# Substitutions in a minibinder against a polyketide cyclase

The target is a polyketide cyclase from Sphingomonadaceae.

Target sequence: MELVEVATRIEASAQRVWSEVGDFGNDRLTGGYVDRVEVKGAGLGALRTYHLADRMGGGAAVERLTLLDEAERTIAYDMVDYGPLNWADYSGHIKVTPAGSYACIFVIRTRFQPFMPEEAESLKEMSRTNIGMYIENLRRLVATRR

Starting binder: MNLTPAEAVAELRRRYEEAKTPEEAKGADDFAVEVFLHVGDGPLTDEERKALKDQLTEIFEQAEARR

Structure prediction before any mutation:
């Protein structure tokens, strides 16, 4: 079981950041690996389909919303259809915590089991890259707040 | 980090209280990120976790008021 864990400070309120992160169907946070996002259902058990770009081999992956805690600004999800992705037991967890009125700490944890042990480091690097694009998009969205 | 969660939170408080330059303030902000990574994974009871969260909230509120 691999773990990729990233924490960063964002210069926007926890609530402003959470308004983007806590929206399971938000399609403005995914990087250039995802062409389109669809959500079926609402609340726990909702399914989020990522339609993958051709450079990823196309196809789609589906995640299920497993935790949505508005009070703790925490969201978690697991993968239920892996499409072309070479891992199993995938889950993600995001928590947004205030750091005063005008900043917050964003923490994301991703867990997965590589199909092959030798793929572990490349899959972790792919995960870090996806998280980096997610954080960059999040910073851009909240920097334009009014 | 080689600090216990309680020691890490205490060090964060010290860094914010003693910061006098923008570089020191940024250093405290960077250390806060490391504290959240470290404290979140520690073997803490729910009560200990809540107590540290309350302390972190106070630290950030006081740091903001000093700015």
């Amino acid at each position: 079981m691999e773990l990729v864990e990233v924490a960063t400070r964002i210069e926007a309120s926890a609530q402003r950041v959470w308004s983007e992160v806590g929206d399971f169907g938000n399609d403005r946070l995914t990087g250039g690996y995802v062409d389109r996002v669809e959500v079926k259902g609402a609340g726990l058990g909702a399914l989020r389909t990522y339609h993958l770009a051709d450079r990823m081999g196309g196809g789609a992956a589906v995640e299920r919303l497993t935790l949505l805690d508005e009070a703790e600004r925490t969201i978690a999800y697991d993968m239920v259809d892996y499409g072309p992705l070479n891992w199993a037991d995938y889950s993600g967890h995001i928590k947004v915590t205030p750091a005063g009125s005008y900043a917050c700490i964003f923490v994301i944890r991703t867990r997965f089991q590589p199909f092959m042990p030798e793929e572990a480091e490349s899959l972790k690097e792919m995960s870090r890259t996806n998280i980096g694009m997610y954080i960059e998009n999040l910073r851009r969205l909240v920097a334009t707040r009014r | 980090m080689n600090l216990t969660p309680a020691e890490a939170v205490a060090e964060l408080r010290r860094r914010y209280e003693e910061a006098k330059t923008p570089e020191e303030a940024k250093g405290a902000d960077d250390f806060a990120v490391e504290v959240f990574l470290h404290v979140g994974d520690g073997p803490l009871t729910d009560e200990e976790r809540k107590a540290l969260k309350d302390q972190l909230t106070e630290i950030f509120e006081q740091a903001e008021a000093r700015r």

All structures and binding outcomes here are computed predictions, with no measurements behind them.

## Asp41Gln

Binder Asp41, in helix 2, forms a salt bridge with target Arg109 and lies near the like-charged target Glu5. For the Asp41Gln variant, predicted binding deteriorates sharply. No reliable pose emerges, which suggests that the salt bridge matters more than relief from repulsion. The starting design remains the running best.

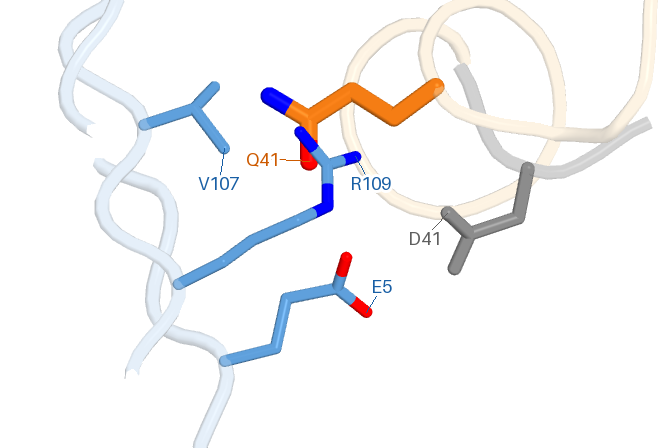
Asp41Gln overlaid on the earlier pose, with the old side chain gray, the new one orange, and target Glu5, Val107 and Arg109 blue. Each close-up shows one of several predicted models, with close polar atoms joined by dashes; the text counts only contacts that most of the models share.

## Phe36Tyr

Binder Phe36, in helix 2, rests against target strand residues Thr97 and Ile105. Predicted affinity after Phe36Tyr is improved. Tyrosine keeps both contacts, reaches target Val107 and hydrogen-bonds to Thr97, so its hydroxyl may suit this partly polar patch. This candidate becomes the running best.

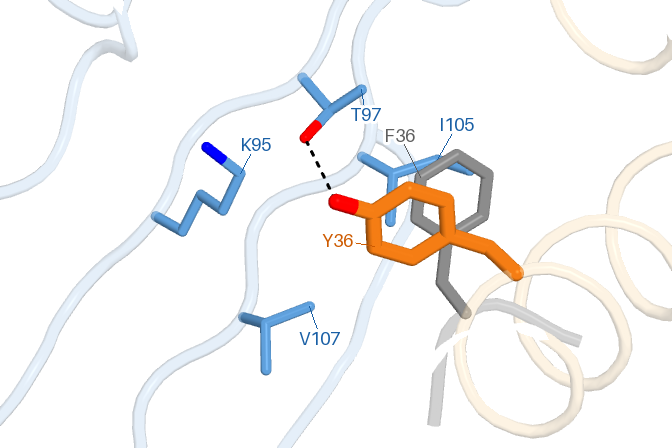
Phe36Tyr beside target Lys95, Thr97, Ile105 and Val107.

## Leu37Tyr

Binder Leu37, in helix 2, touches target Ala7 and Val107. The modelled consequence of Leu37Tyr for complex formation is a large loss. The candidate cannot be placed with confidence, perhaps because the ring is too bulky against these strands. Leucine stays.

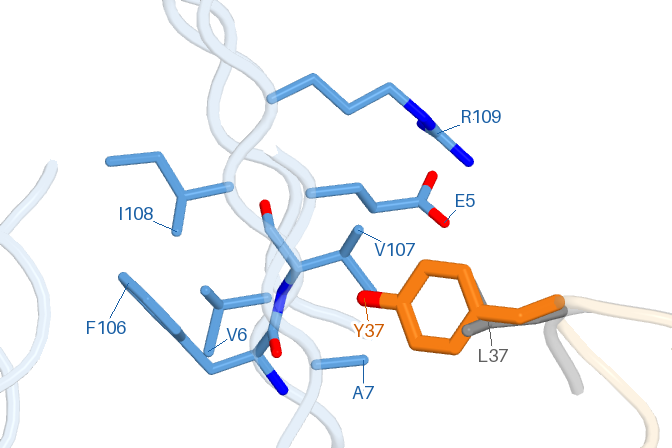
Leu37Tyr overlaid on the earlier pose, near target Glu5, Ala7, Val107 and Arg109.

## Val33Gln

Binder Val33, in helix 2, lies against target Ala7, Thr8 and Arg9. For the Val33Gln variant, binding is expected to deteriorate greatly. The complex becomes uncertain; a compact nonpolar group probably fits this strand better than a longer, polar amide. Valine is kept.

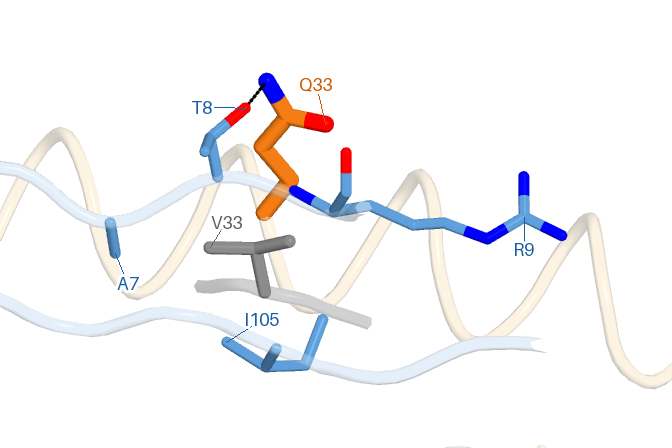
Val33Gln with target Ala7, Thr8, Arg9 and Ile105.

## Glu64Arg

Binder Glu64, in helix 3, meets the target loop from Gly100 to Tyr102, hydrogen-bonding to the Ser101 side chain and the backbone of Ser101 and Tyr102. Computed affinity after Glu64Arg is greatly reduced. No dependable pose results, plausibly because arginine cannot replace glutamate as a hydrogen-bond acceptor. The running best stands.

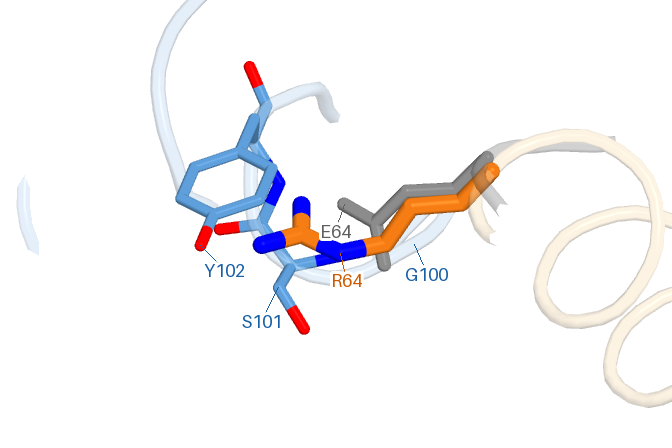
Glu64Arg overlaid on the earlier pose, beside target Gly100, Ser101 and Tyr102.

## Gly27Arg

Binder Gly27, in helix 2, has no persistent contact with the target. The predicted consequence of Gly27Arg is a gain in binding. Arginine makes no lasting contact either, so contacts do not explain the result, although replacing flexible glycine may steady the helix. The substitution joins Phe36Tyr in the running best.

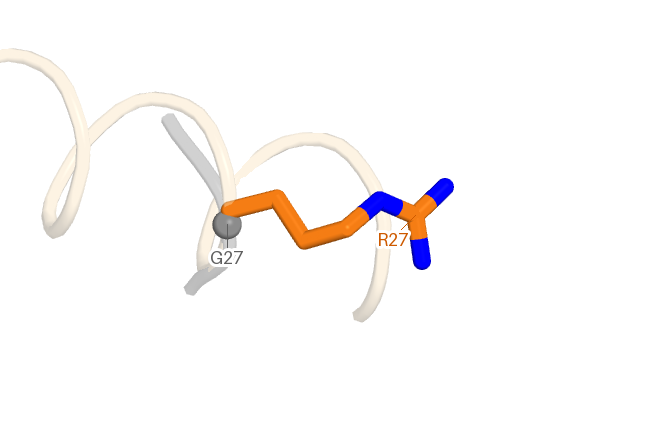
Gly27Arg, with no target residue close enough to draw.

## Arg15Leu

Binder Arg15, in helix 1, has no regular partner on the target. For the Arg15Leu variant, modelled binding deteriorates severely, and no trustworthy pose remains. Interface contacts offer no explanation; the arginine might support the binder's own fold. It is retained.

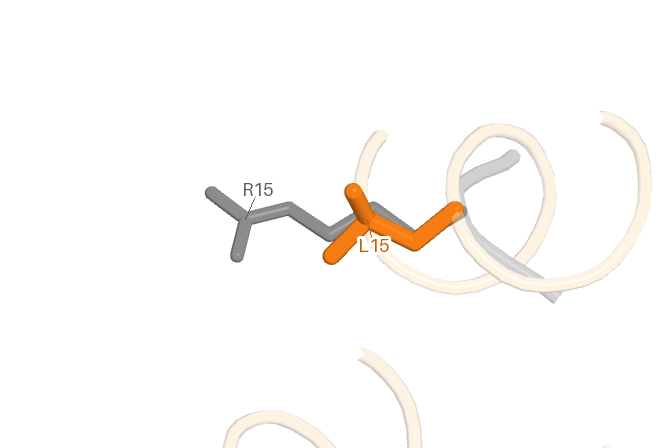
Arg15Leu overlaid on the earlier pose, with no target residue nearby.

## Arg67Asp

Binder Arg67, in the terminal loop, lies near the similarly charged target Arg9. Predicted affinity after Arg67Asp is much reduced. Charge reversal might be expected to attract Arg9, yet the candidate has no reliable placement, and the contacts leave this unexplained. Arginine stays.

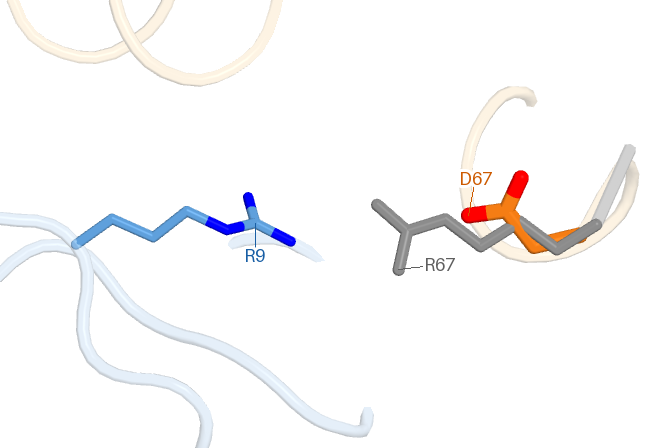
Arg67Asp overlaid on the earlier pose, near target Arg9.

## Gly40Glu

Binder Gly40, in helix 2, makes no sustained target contact. For complex formation, Gly40Glu brings a computed gain. Glutamate only grazes target Lys95 and Arg109, so loose electrostatic attraction or a steadier helix may be responsible. The running best now carries Gly27Arg+Phe36Tyr+Gly40Glu.

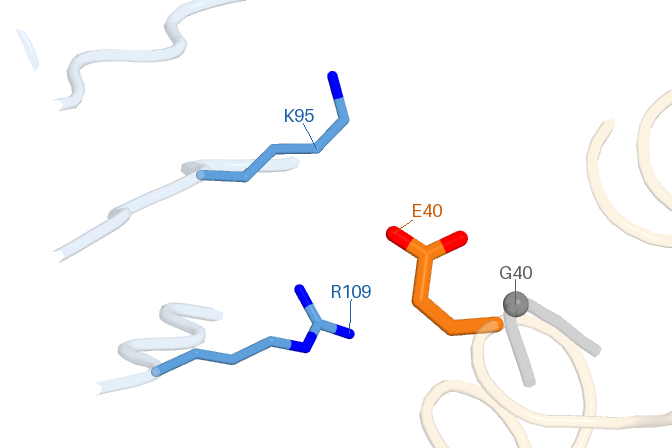
Gly40Glu with target Lys95 and Arg109.

## Ala32Leu

Binder Ala32, in helix 2, just brushes target Ile105. For the Ala32Leu variant, predicted binding deteriorates sharply. Leucine presses against Ile105 and binder Phe60 reaches target Pro98, while binder Leu37 loses target Glu5 and binder Asp29 leaves the vicinity of target Glu11. The extra bulk probably shifts how the binder sits. Alanine is kept.

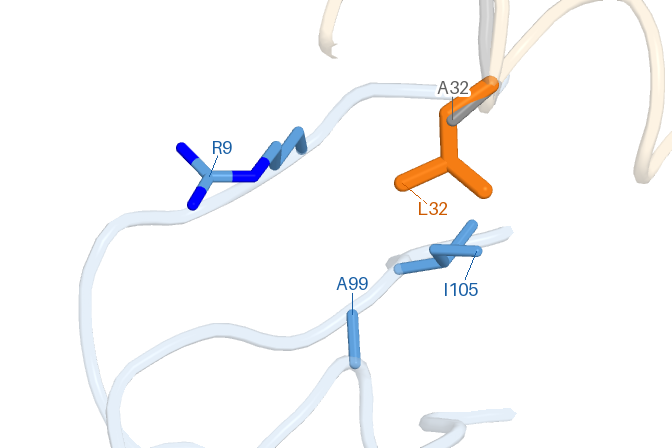
Ala32Leu among target Arg9, Ala99 and Ile105.

## Leu37Ile

In the running best, binder Leu37 touches target Glu5, Ala7 and Val107. Modelled affinity after Leu37Ile is essentially unchanged. Isoleucine keeps the same partners, consistent with a site that accepts aliphatic side chains of this size. The running best retains leucine.

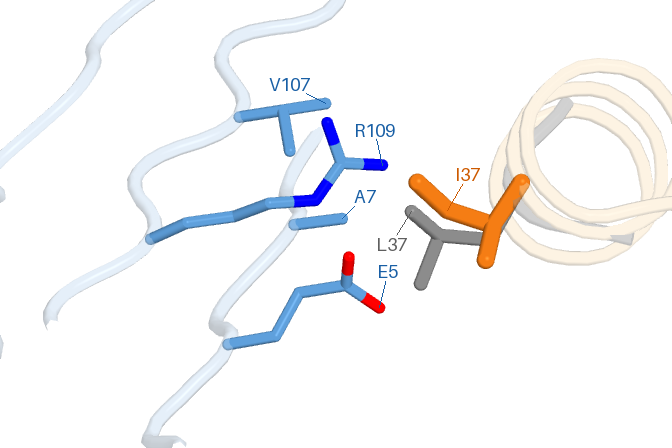
Leu37Ile with target Glu5, Ala7, Val107 and Arg109.

## Glu64Arg with Arg27 and Glu40 present

Binder Glu64 still contacts the target loop and hydrogen-bonds to Ser101 and Tyr102. The predicted consequence of Glu64Arg in this background is a large loss of binding. Arginine touches only target Tyr102, and the hydrogen bonds disappear, although binder Val33 gains target Ile105. This supports the inference that the loop needs an acceptor. Glutamate stays.

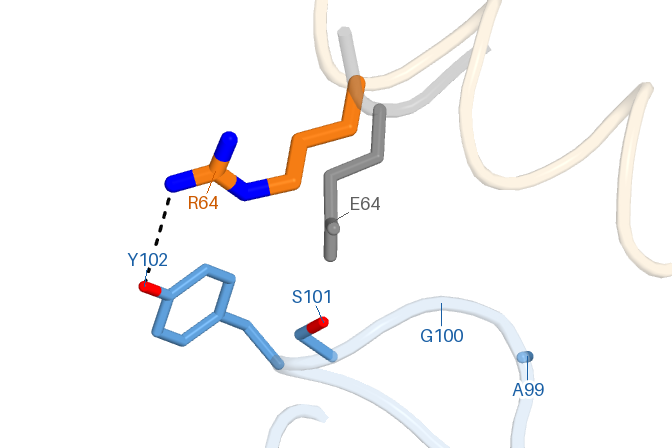
Glu64Arg beside target Ala99, Gly100, Ser101 and Tyr102.

## Leu37Arg

Binder Leu37 meets the acidic target Glu5 as well as Ala7 and Val107. For the Leu37Arg variant, computed binding deteriorates greatly. Arginine keeps these contacts and forms a salt bridge with Glu5, but also approaches target Arg109. Repulsion and the cost of placing charge against a nonpolar patch probably outweigh the bridge. The candidate is set aside.

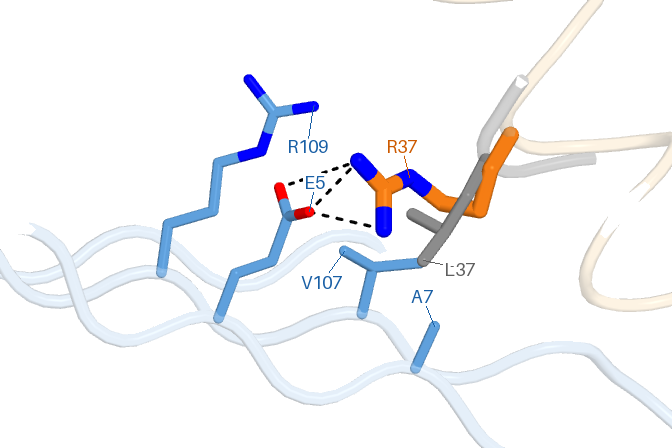
Leu37Arg with target Glu5, Ala7, Val107 and Arg109.

## Leu37His

Leu37His places a polar ring where the binder's leucine contacts target Glu5, Ala7 and Val107. Predicted affinity after this substitution is strongly reduced. Histidine touches and hydrogen-bonds to Glu5 but loses Ala7 and Val107, suggesting that nonpolar packing is worth more here. Leucine remains.

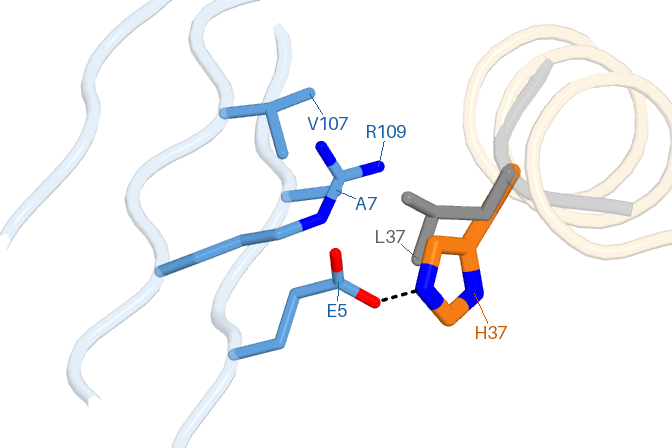
Leu37His with target Glu5, Ala7, Val107 and Arg109.

## Phe60Ile

Binder Phe60, in helix 3, sits against target Ala99 and Ile105. The modelled consequence of Phe60Ile for complex formation is a loss. Isoleucine keeps only Ala99, and binder Glu64 loses its hydrogen bond to the target Ser101 side chain, while binder Val33 gains Ile105. The smaller residue apparently cannot span loop and strand. Phenylalanine is kept.

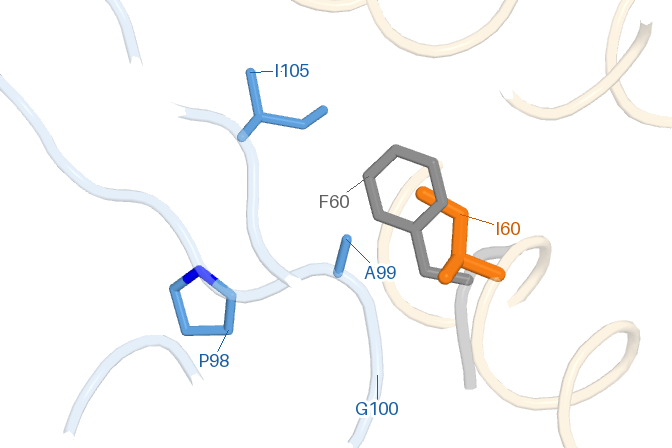
Phe60Ile near target Pro98, Ala99, Gly100 and Ile105.

## Tyr36Phe

Binder Tyr36 contacts target Thr97, Ile105 and Val107, with a hydrogen bond to Thr97. For the Tyr36Phe variant, predicted binding persists about unchanged. Phenylalanine loses the hydrogen bond but keeps the packing, including Val107, which it did not reach in the starting design. The hydroxyl thus seems dispensable in this background, and the earlier gain may owe more to packing. Tyrosine stays.

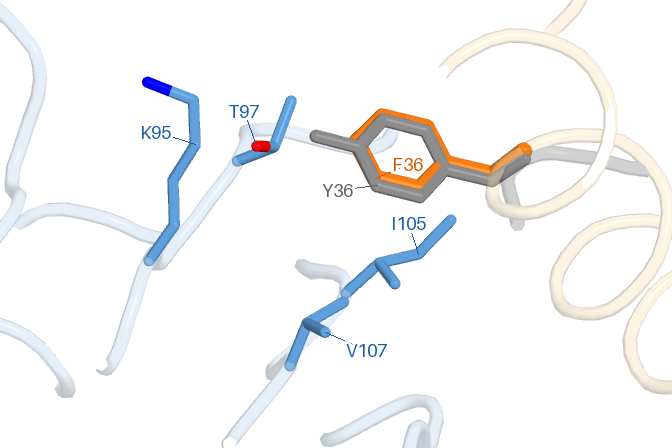
Tyr36Phe beside target Lys95, Thr97, Ile105 and Val107.

## Gly27Arg+Phe36Tyr+Gly40Glu

The best design overall carries these three substitutions. It is predicted to bind far better than the starting design, and its interface is modelled with confidence.

Final binder: MNLTPAEAVAELRRRYEEAKTPEEAKRADDFAVEVYLHVEDGPLTDEERKALKDQLTEIFEQAEARR

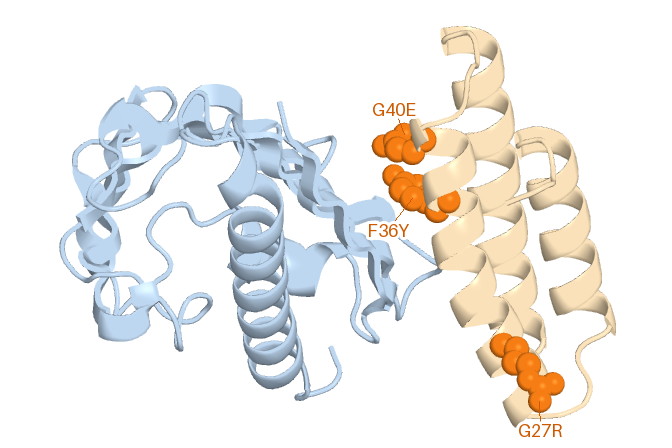
The whole complex, with the target pale blue, the binder pale orange and the substituted side chains as orange spheres.

Against this target, the predictions favor a binder whose helix 2 lays nonpolar side chains on the strands: compact valine at 33, tyrosine or phenylalanine at 36, and leucine or isoleucine at 37. Acidic residues flank them, with binder Asp41 pairing with target Arg109 and binder Asp29, which is never varied, with target Arg9. On helix 3, they favor a large aromatic ring at 60 and glutamate at 64 to hydrogen-bond to the target loop. Outside the main contacts, Arg27 and Glu40 are preferred to glycine, and Arg15 and Arg67 are best retained.

The predictions argue against bulk at binder position 32, a longer polar residue at 33, rings or positive charge at 37, a smaller side chain at 60, and loss of the acid at 41 or 64.